# Substitutions in a Minibinder Against an Actinomycete Ferredoxin

The target was a ferredoxin from Actinomycetes.

Target sequence: MSGQWRVQVDPGRCIGSGLCAGSAPDHFELVDKKSRPVRELVDPSDEVSDAADCCPVEAILVTDAATAETIAPA

Starting minibinder: MSEEDRALYKRVVKEHLREGIPMIKEAETEEEVREIVRRIIRKLRADVAGNPEVFEAARDMITKNLYNIFDNVMDERR

This is the structural model for those sequences.
Amino acid sequence: MSGQWRVQVDPGRCIGSGLCAGSAPDHFELVDKKSRPVRELVDPSDEVSDAADCCPVEAILVTDAATAETIAPA
Amino acid sequence: MSEEDRALYKRVVKEHLREGIPMIKEAETEEEVREIVRRIIRKLRADVAGNPEVFEAARDMITKNLYNIFDNVMDERR
Repeated sequence: MSGQWRVQVDPGRCIGSGLCAGSAPDHFELVDKKSRPVRELVDPSDEVSDAADCCPVEAILVTDAATAETIAPA
Repeated sequence: MSEEDRALYKRVVKEHLREGIPMIKEAETEEEVREIVRRIIRKLRADVAGNPEVFEAARDMITKNLYNIFDNVMDERR
């Protein structure tokens, strides 16, 4: 059933491109040129999964908060 | 934008950024960056020929990101 997603950004992979904040400004912010989620737990959203899918360095991981199953990148 | 267009957009943005990022990281001047971006956008145009909505959105996103990466690289070199 629907549940929340857990959004995590790997600071070692993040290159500060601005992709996430431009694509999903309600869910990501740039701090010191690194993306990080505004909130770790979010309701399912295409904006969040699209940001993870578009990331060229795969710095964003989206998982089901209950099962830890990977939602994105797919 | 349709679901098909959205899937195409995500694929081409990821693929073309993946190609361009290592070139940008080795660039030393803004002139080199402009040439890299021009080359990447030329490939993008061929990749999404016939879909101007996807092309324009992807071009804008890729260009913005490649320049942001160069700015970060130059900041680190200071």

All structures and binding effects described here were predicted by computation, and none was measured.

## Positions across the binder's helices

In the first design, R6Q in helix 1 of the binder was a predicted loss for binding. Neither it nor the starting design could be placed on the target with confidence, so contacts could not explain the result. The starting design remained the baseline.

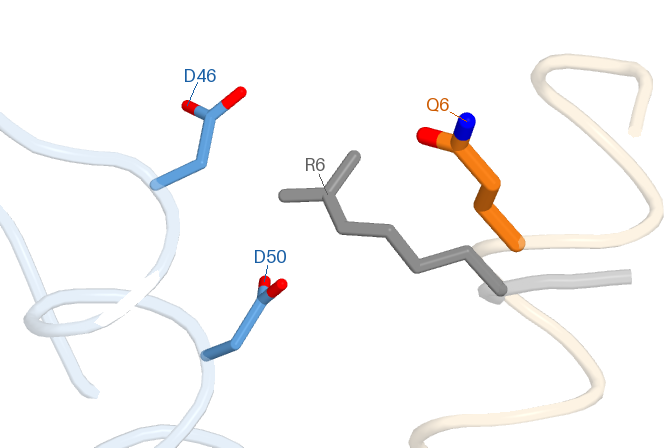
R6Q near target D46 and D50, with the old side chain gray, the new one orange and target residues blue. In every panel, a dashed line is a polar contact in that particular model; the text counts only contacts that most of the models share.

The next substitution was N65A, in helix 3, and its predicted effect was a tighter hold. Where the baseline had no reliable placement, the binder now had one, with A65 grazing S17 in a target loop. A small side chain may have let the helix approach that loop more closely. This design became the baseline.

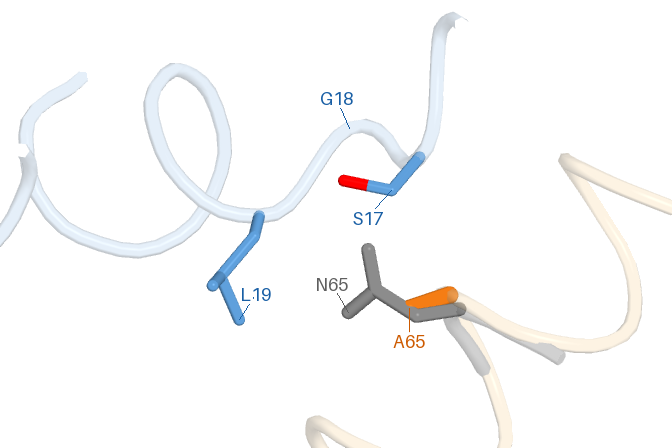
N65A beside target S17, G18 and L19.

With R38E installed in helix 2, the design was predicted to be a roughly equivalent binder. Neither side chain made lasting contact with the target, which probably explains why the charge reversal mattered little. The baseline kept R38.

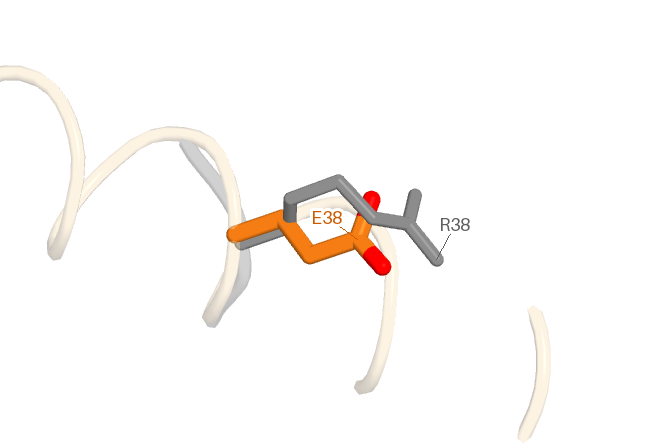
R38E, with no target residue near enough to draw.

R34D, also in helix 2, was computed to be about neutral for binding. Arginine and aspartate alike stayed clear of the target, suggesting that this stretch lay outside the interface. The substitution was not retained.

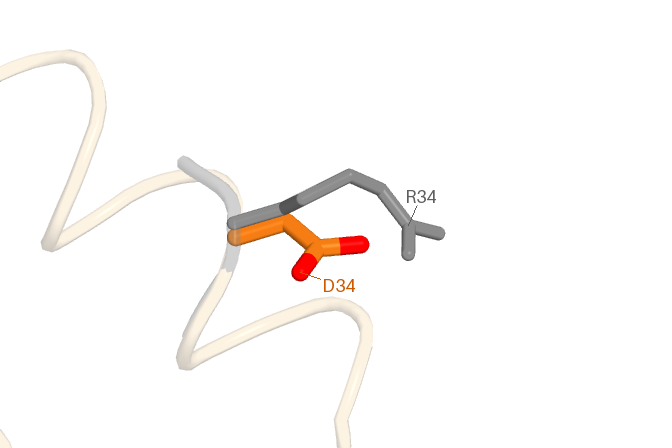
R34D, with no target residue within drawing range.

## The face opposite the target's loops

K14M and R18K were made together in helix 1, and the predicted hold was far looser. Binder K14 had rested against target C54 and E58, forming a salt bridge with the latter, while binder R18 had lain against target P56 and hydrogen-bonded to its backbone. Afterwards the binder had no dependable placement. Methionine cannot form a salt bridge, and lysine has less reach than arginine, but the effects could not be separated. Both were discarded.

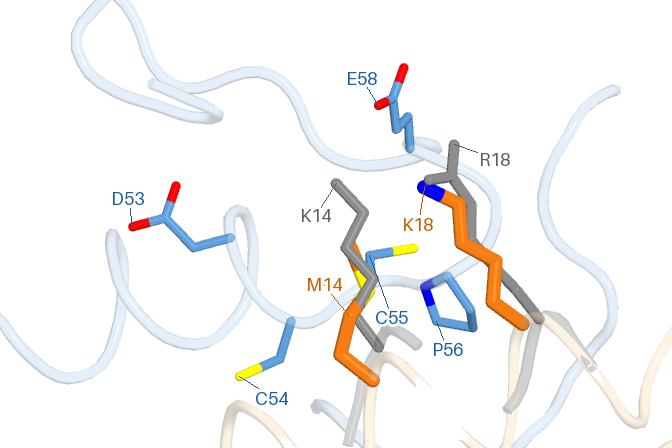
K14M and R18K with target D53, C54, C55, P56 and E58.

With I69Y in helix 3, the design was predicted to be an inferior binder. Isoleucine had fitted against target I15 and S17, whereas tyrosine kept only I15, and binder V13 also lost its contact with target L19. The ring may have been the wrong shape for this loop, and the baseline kept I69.

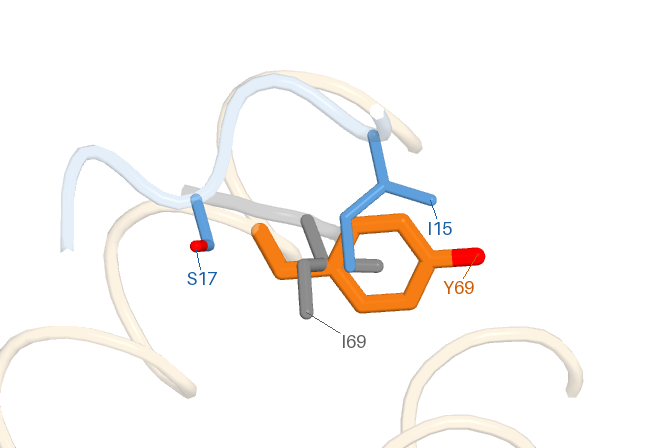
I69Y beside target I15 and S17.

I69L likewise came out as a predicted loss. Isoleucine's packing against target I15 and S17 gave way to a complex too uncertain to interpret. Since leucine has the same size but branches farther from the backbone, shape seemed to matter here beyond hydrophobicity alone. The baseline was unchanged.

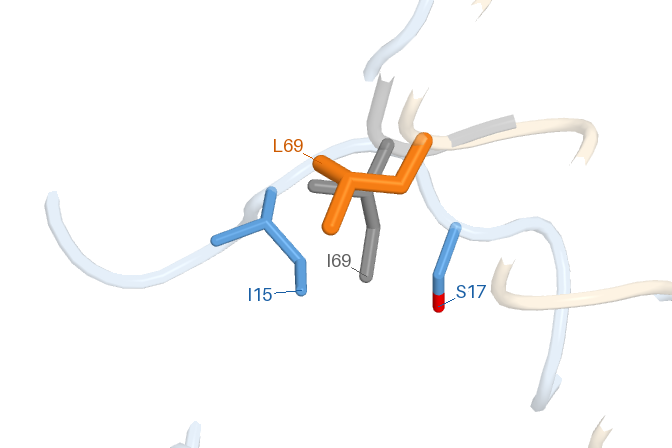
I69L beside target I15 and S17.

For V13I, in helix 1, the modelled hold was tighter. Valine had touched target L19, and isoleucine kept that contact while also reaching target C54. The added carbon plausibly filled space between these nonpolar residues of the target's helices. I13 entered the baseline.

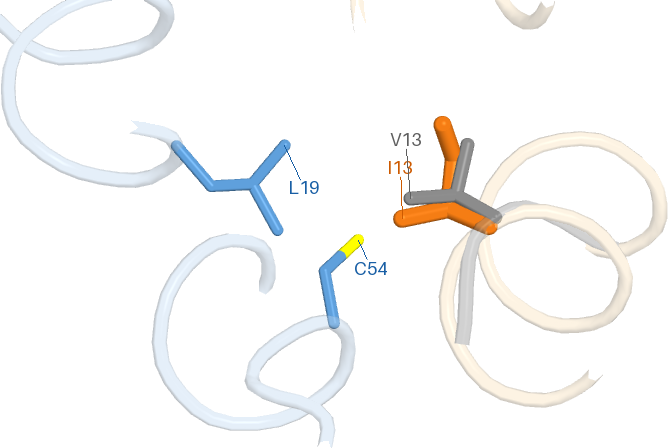
V13I with target L19 and C54.

With K14R in place, the binder was expected to be inferior. Lysine had contacted target C54 and formed a salt bridge with target E58. Arginine kept C54 but exchanged E58 for a hydrogen bond to the backbone of target D53, and binder R18 no longer rested on target P56. Preserving the charge was apparently not enough, and K14 stayed.

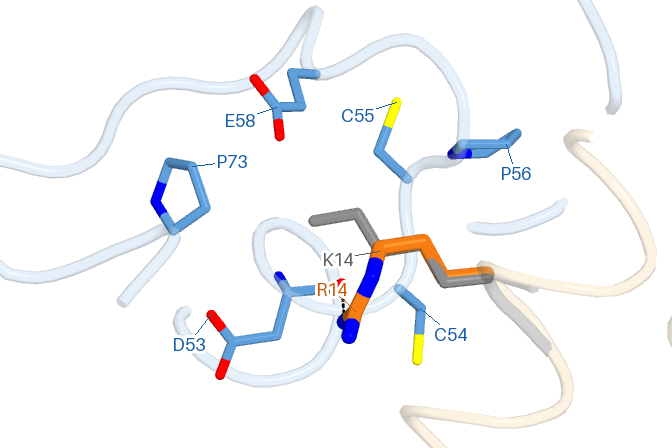
K14R among target D53, C54, C55, P56, E58 and P73.

L17M, in helix 1, was a predicted gain for binding. Leucine had contacted only target P56, while methionine spanned P56 and L19, and binder A65 also came to rest against target L19. The longer, flexible side chain probably helped both binder helices close around this nonpolar patch. The design became the baseline.

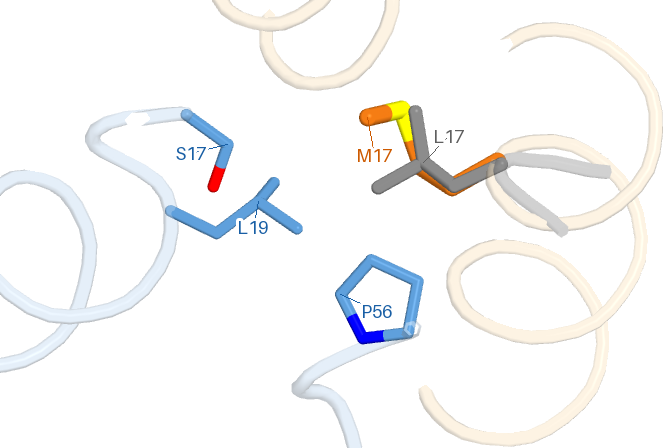
L17M with target S17, L19 and P56.

K14R was then made on the M17 baseline, and the computed hold was looser. Lysine's packing and salt bridge with target E58 disappeared, leaving arginine merely brushing target D53 and C54. Its broad guanidinium group may have fitted this site less well than lysine's compact amine. It was not adopted.

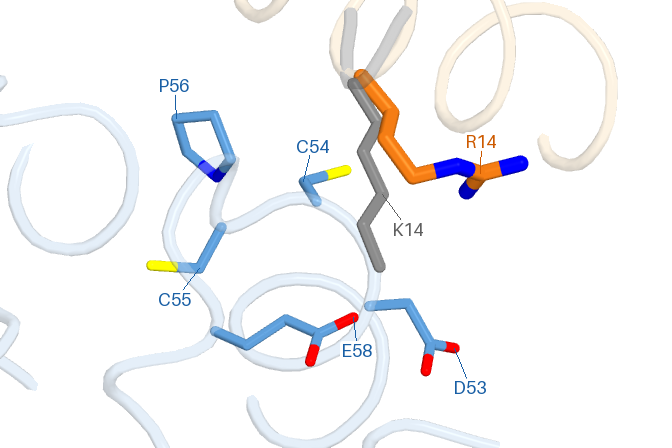
K14R among target D53, C54, C55, P56 and E58.

## Charged positions and the interface margins

With R6N installed, the design was predicted to be a far inferior binder. Arginine had lain against D46 and formed salt bridges with D46 and D50 on a target helix, whereas asparagine offered only a hydrogen bond to D50. Together with R6Q, this suggested that a neutral amide could not replace a long cation at this acidic patch. R6 was kept.

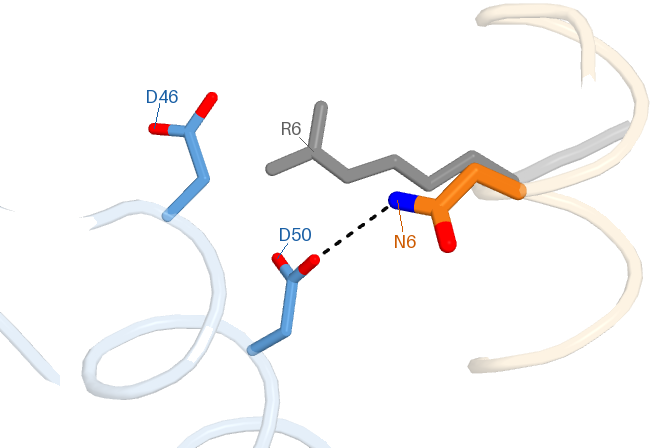
R6N beside target D46 and D50.

R18E, in helix 1, was a modelled loss for binding. Both side chains rested on target P56, so the contacts did not account for the difference. Repulsion between glutamate and the acidic target, including nearby E58, was one possible cause. The baseline retained R18.

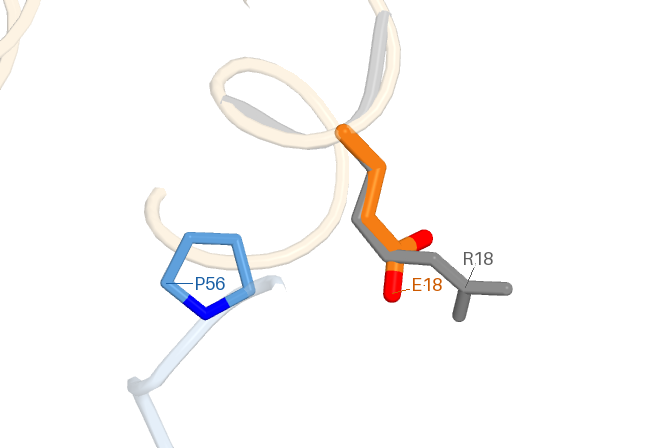
R18E beside target P56.

The predicted effect of K25F, in helix 1, was a tighter hold. Phenylalanine, like lysine, only skimmed target I15, although binder D75 newly contacted target K33. The local contacts explained little, and the benefit may have been indirect, through the seating of the binder's helices. F25 was carried forward.

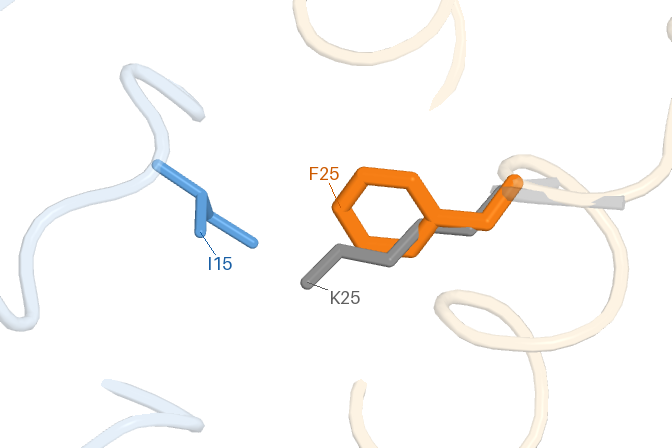
K25F near target I15.

With P52A in helix 3, the binder was predicted to be about equivalent. Neither residue engaged the target consistently, and any extra backbone freedom from removing proline made no evident difference. P52 remained in the baseline.

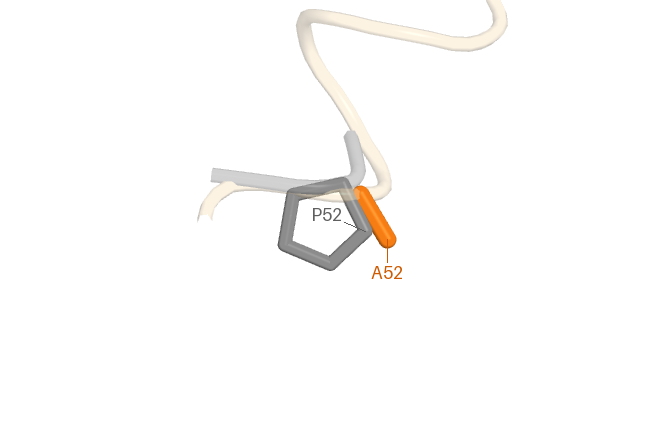
P52A, with no target residue close enough to show.

K14R, made on the F25 baseline, was a large predicted loss. Arginine preserved lysine's packing and salt bridge with target E58, so the contacts left this result unexplained. Loss of that bridge therefore could not be the general reason for arginine's poorer showing. Lysine was again retained.

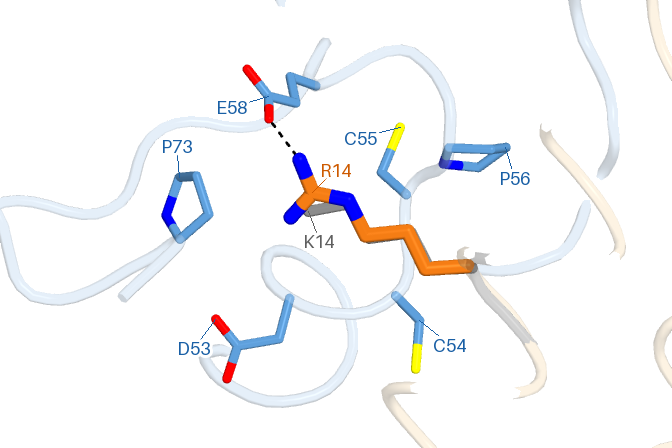
K14R with target D53, C54, C55, P56, E58 and P73.

E19A, in helix 1, left the modelled hold neither appreciably tighter nor looser. Although it adjoined binder R18, this position had no persistent target contact as either glutamate or alanine. The baseline kept E19.

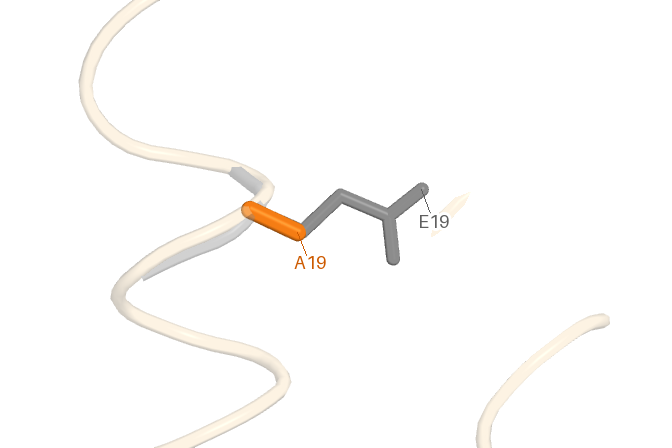
E19A, with no target residue in drawing range.

With K10W in helix 1, the design was expected to be a far inferior binder. Lysine had lain against target D50, D53 and C54, forming salt bridges with the aspartates. Tryptophan packed against target S23, D50, A51 and C54 but could form no such bridges. Binder Y9 gained packing and a hydrogen bond with target S23, while binder I13 lost target C54 and binder K14 shifted from target E58 to C54. The new contacts apparently could not repay the lost charge pairing, and K10 stayed.

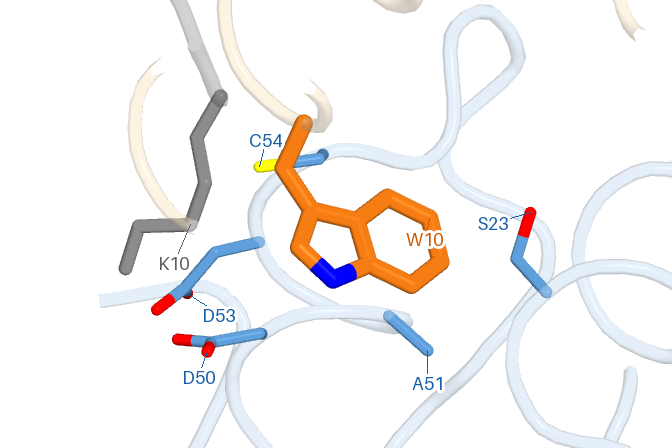
K10W among target S23, D50, A51, D53 and C54.

F25Y in helix 1 and A57M in helix 3, made together, were a predicted gain for binding. Tyrosine grazed target I15 much as phenylalanine had, and binder position 57 made no stable target contact before or after. The contacts did not explain the gain, and neither substitution could be credited alone. Both were kept.

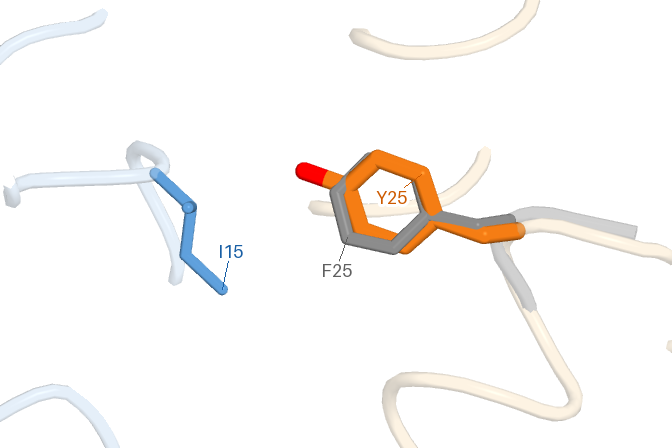
F25Y near target I15.

## The interface as a whole

That design was the best overall, carrying V13I, L17M, K25Y, A57M and N65A relative to the start. It was predicted to bind far better than the starting design, through a confidently modelled interface.

Final sequence: MSEEDRALYKRVIKEHMREGIPMIYEAETEEEVREIVRRIIRKLRADVAGNPEVFEMARDMITKALYNIFDNVMDERR

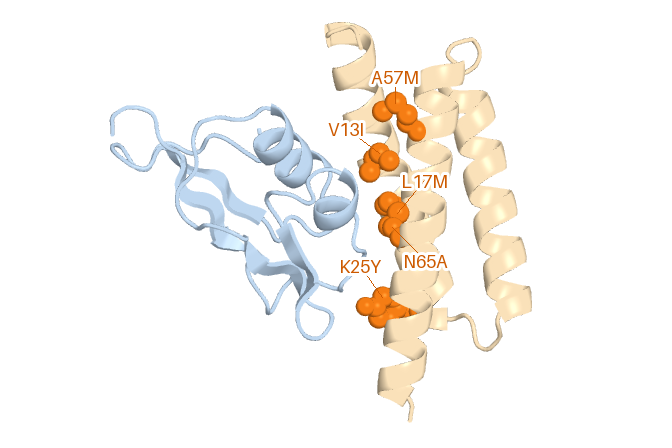
The final complex, with the target pale blue, the binder pale orange and side chains that differ from the start as orange spheres.

The predictions favored positive charges along binder helix 1, facing the target's acidic residues: R6 paired with target D46 and D50, K10 with target D50 and D53, and K14 and R18 with target E58. Binder K14 and R18 also hydrogen-bonded to the backbone of target D53 and P56, respectively. Position 14 preferred lysine to arginine on every baseline tested.

Beside these charges, the models favored closely fitted nonpolar side chains: binder I13 against target L19 and C54, M17 across target L19 and P56, a small A65 against target S17 and L19, and a β-branched I69 against target I15 and S17. An aromatic residue at binder position 25 was favored for unclear reasons.

Other binder contacts were modelled but never varied. I21 rested on target I15 and P56, and M61 on target L19, G22 and S23. N68 hydrogen-bonded to the backbone of target S17, N72 to that of target I15 and G16, and D75 formed a salt bridge with target K33.

Substitutions at binder positions 19, 34, 38 and 52 made little predicted difference. What the predictions disfavored was a neutral amide at binder position 6, tryptophan at 10, an acid at 18, tyrosine or leucine at 69, and the assumption that a chemically similar side chain would fit equally well.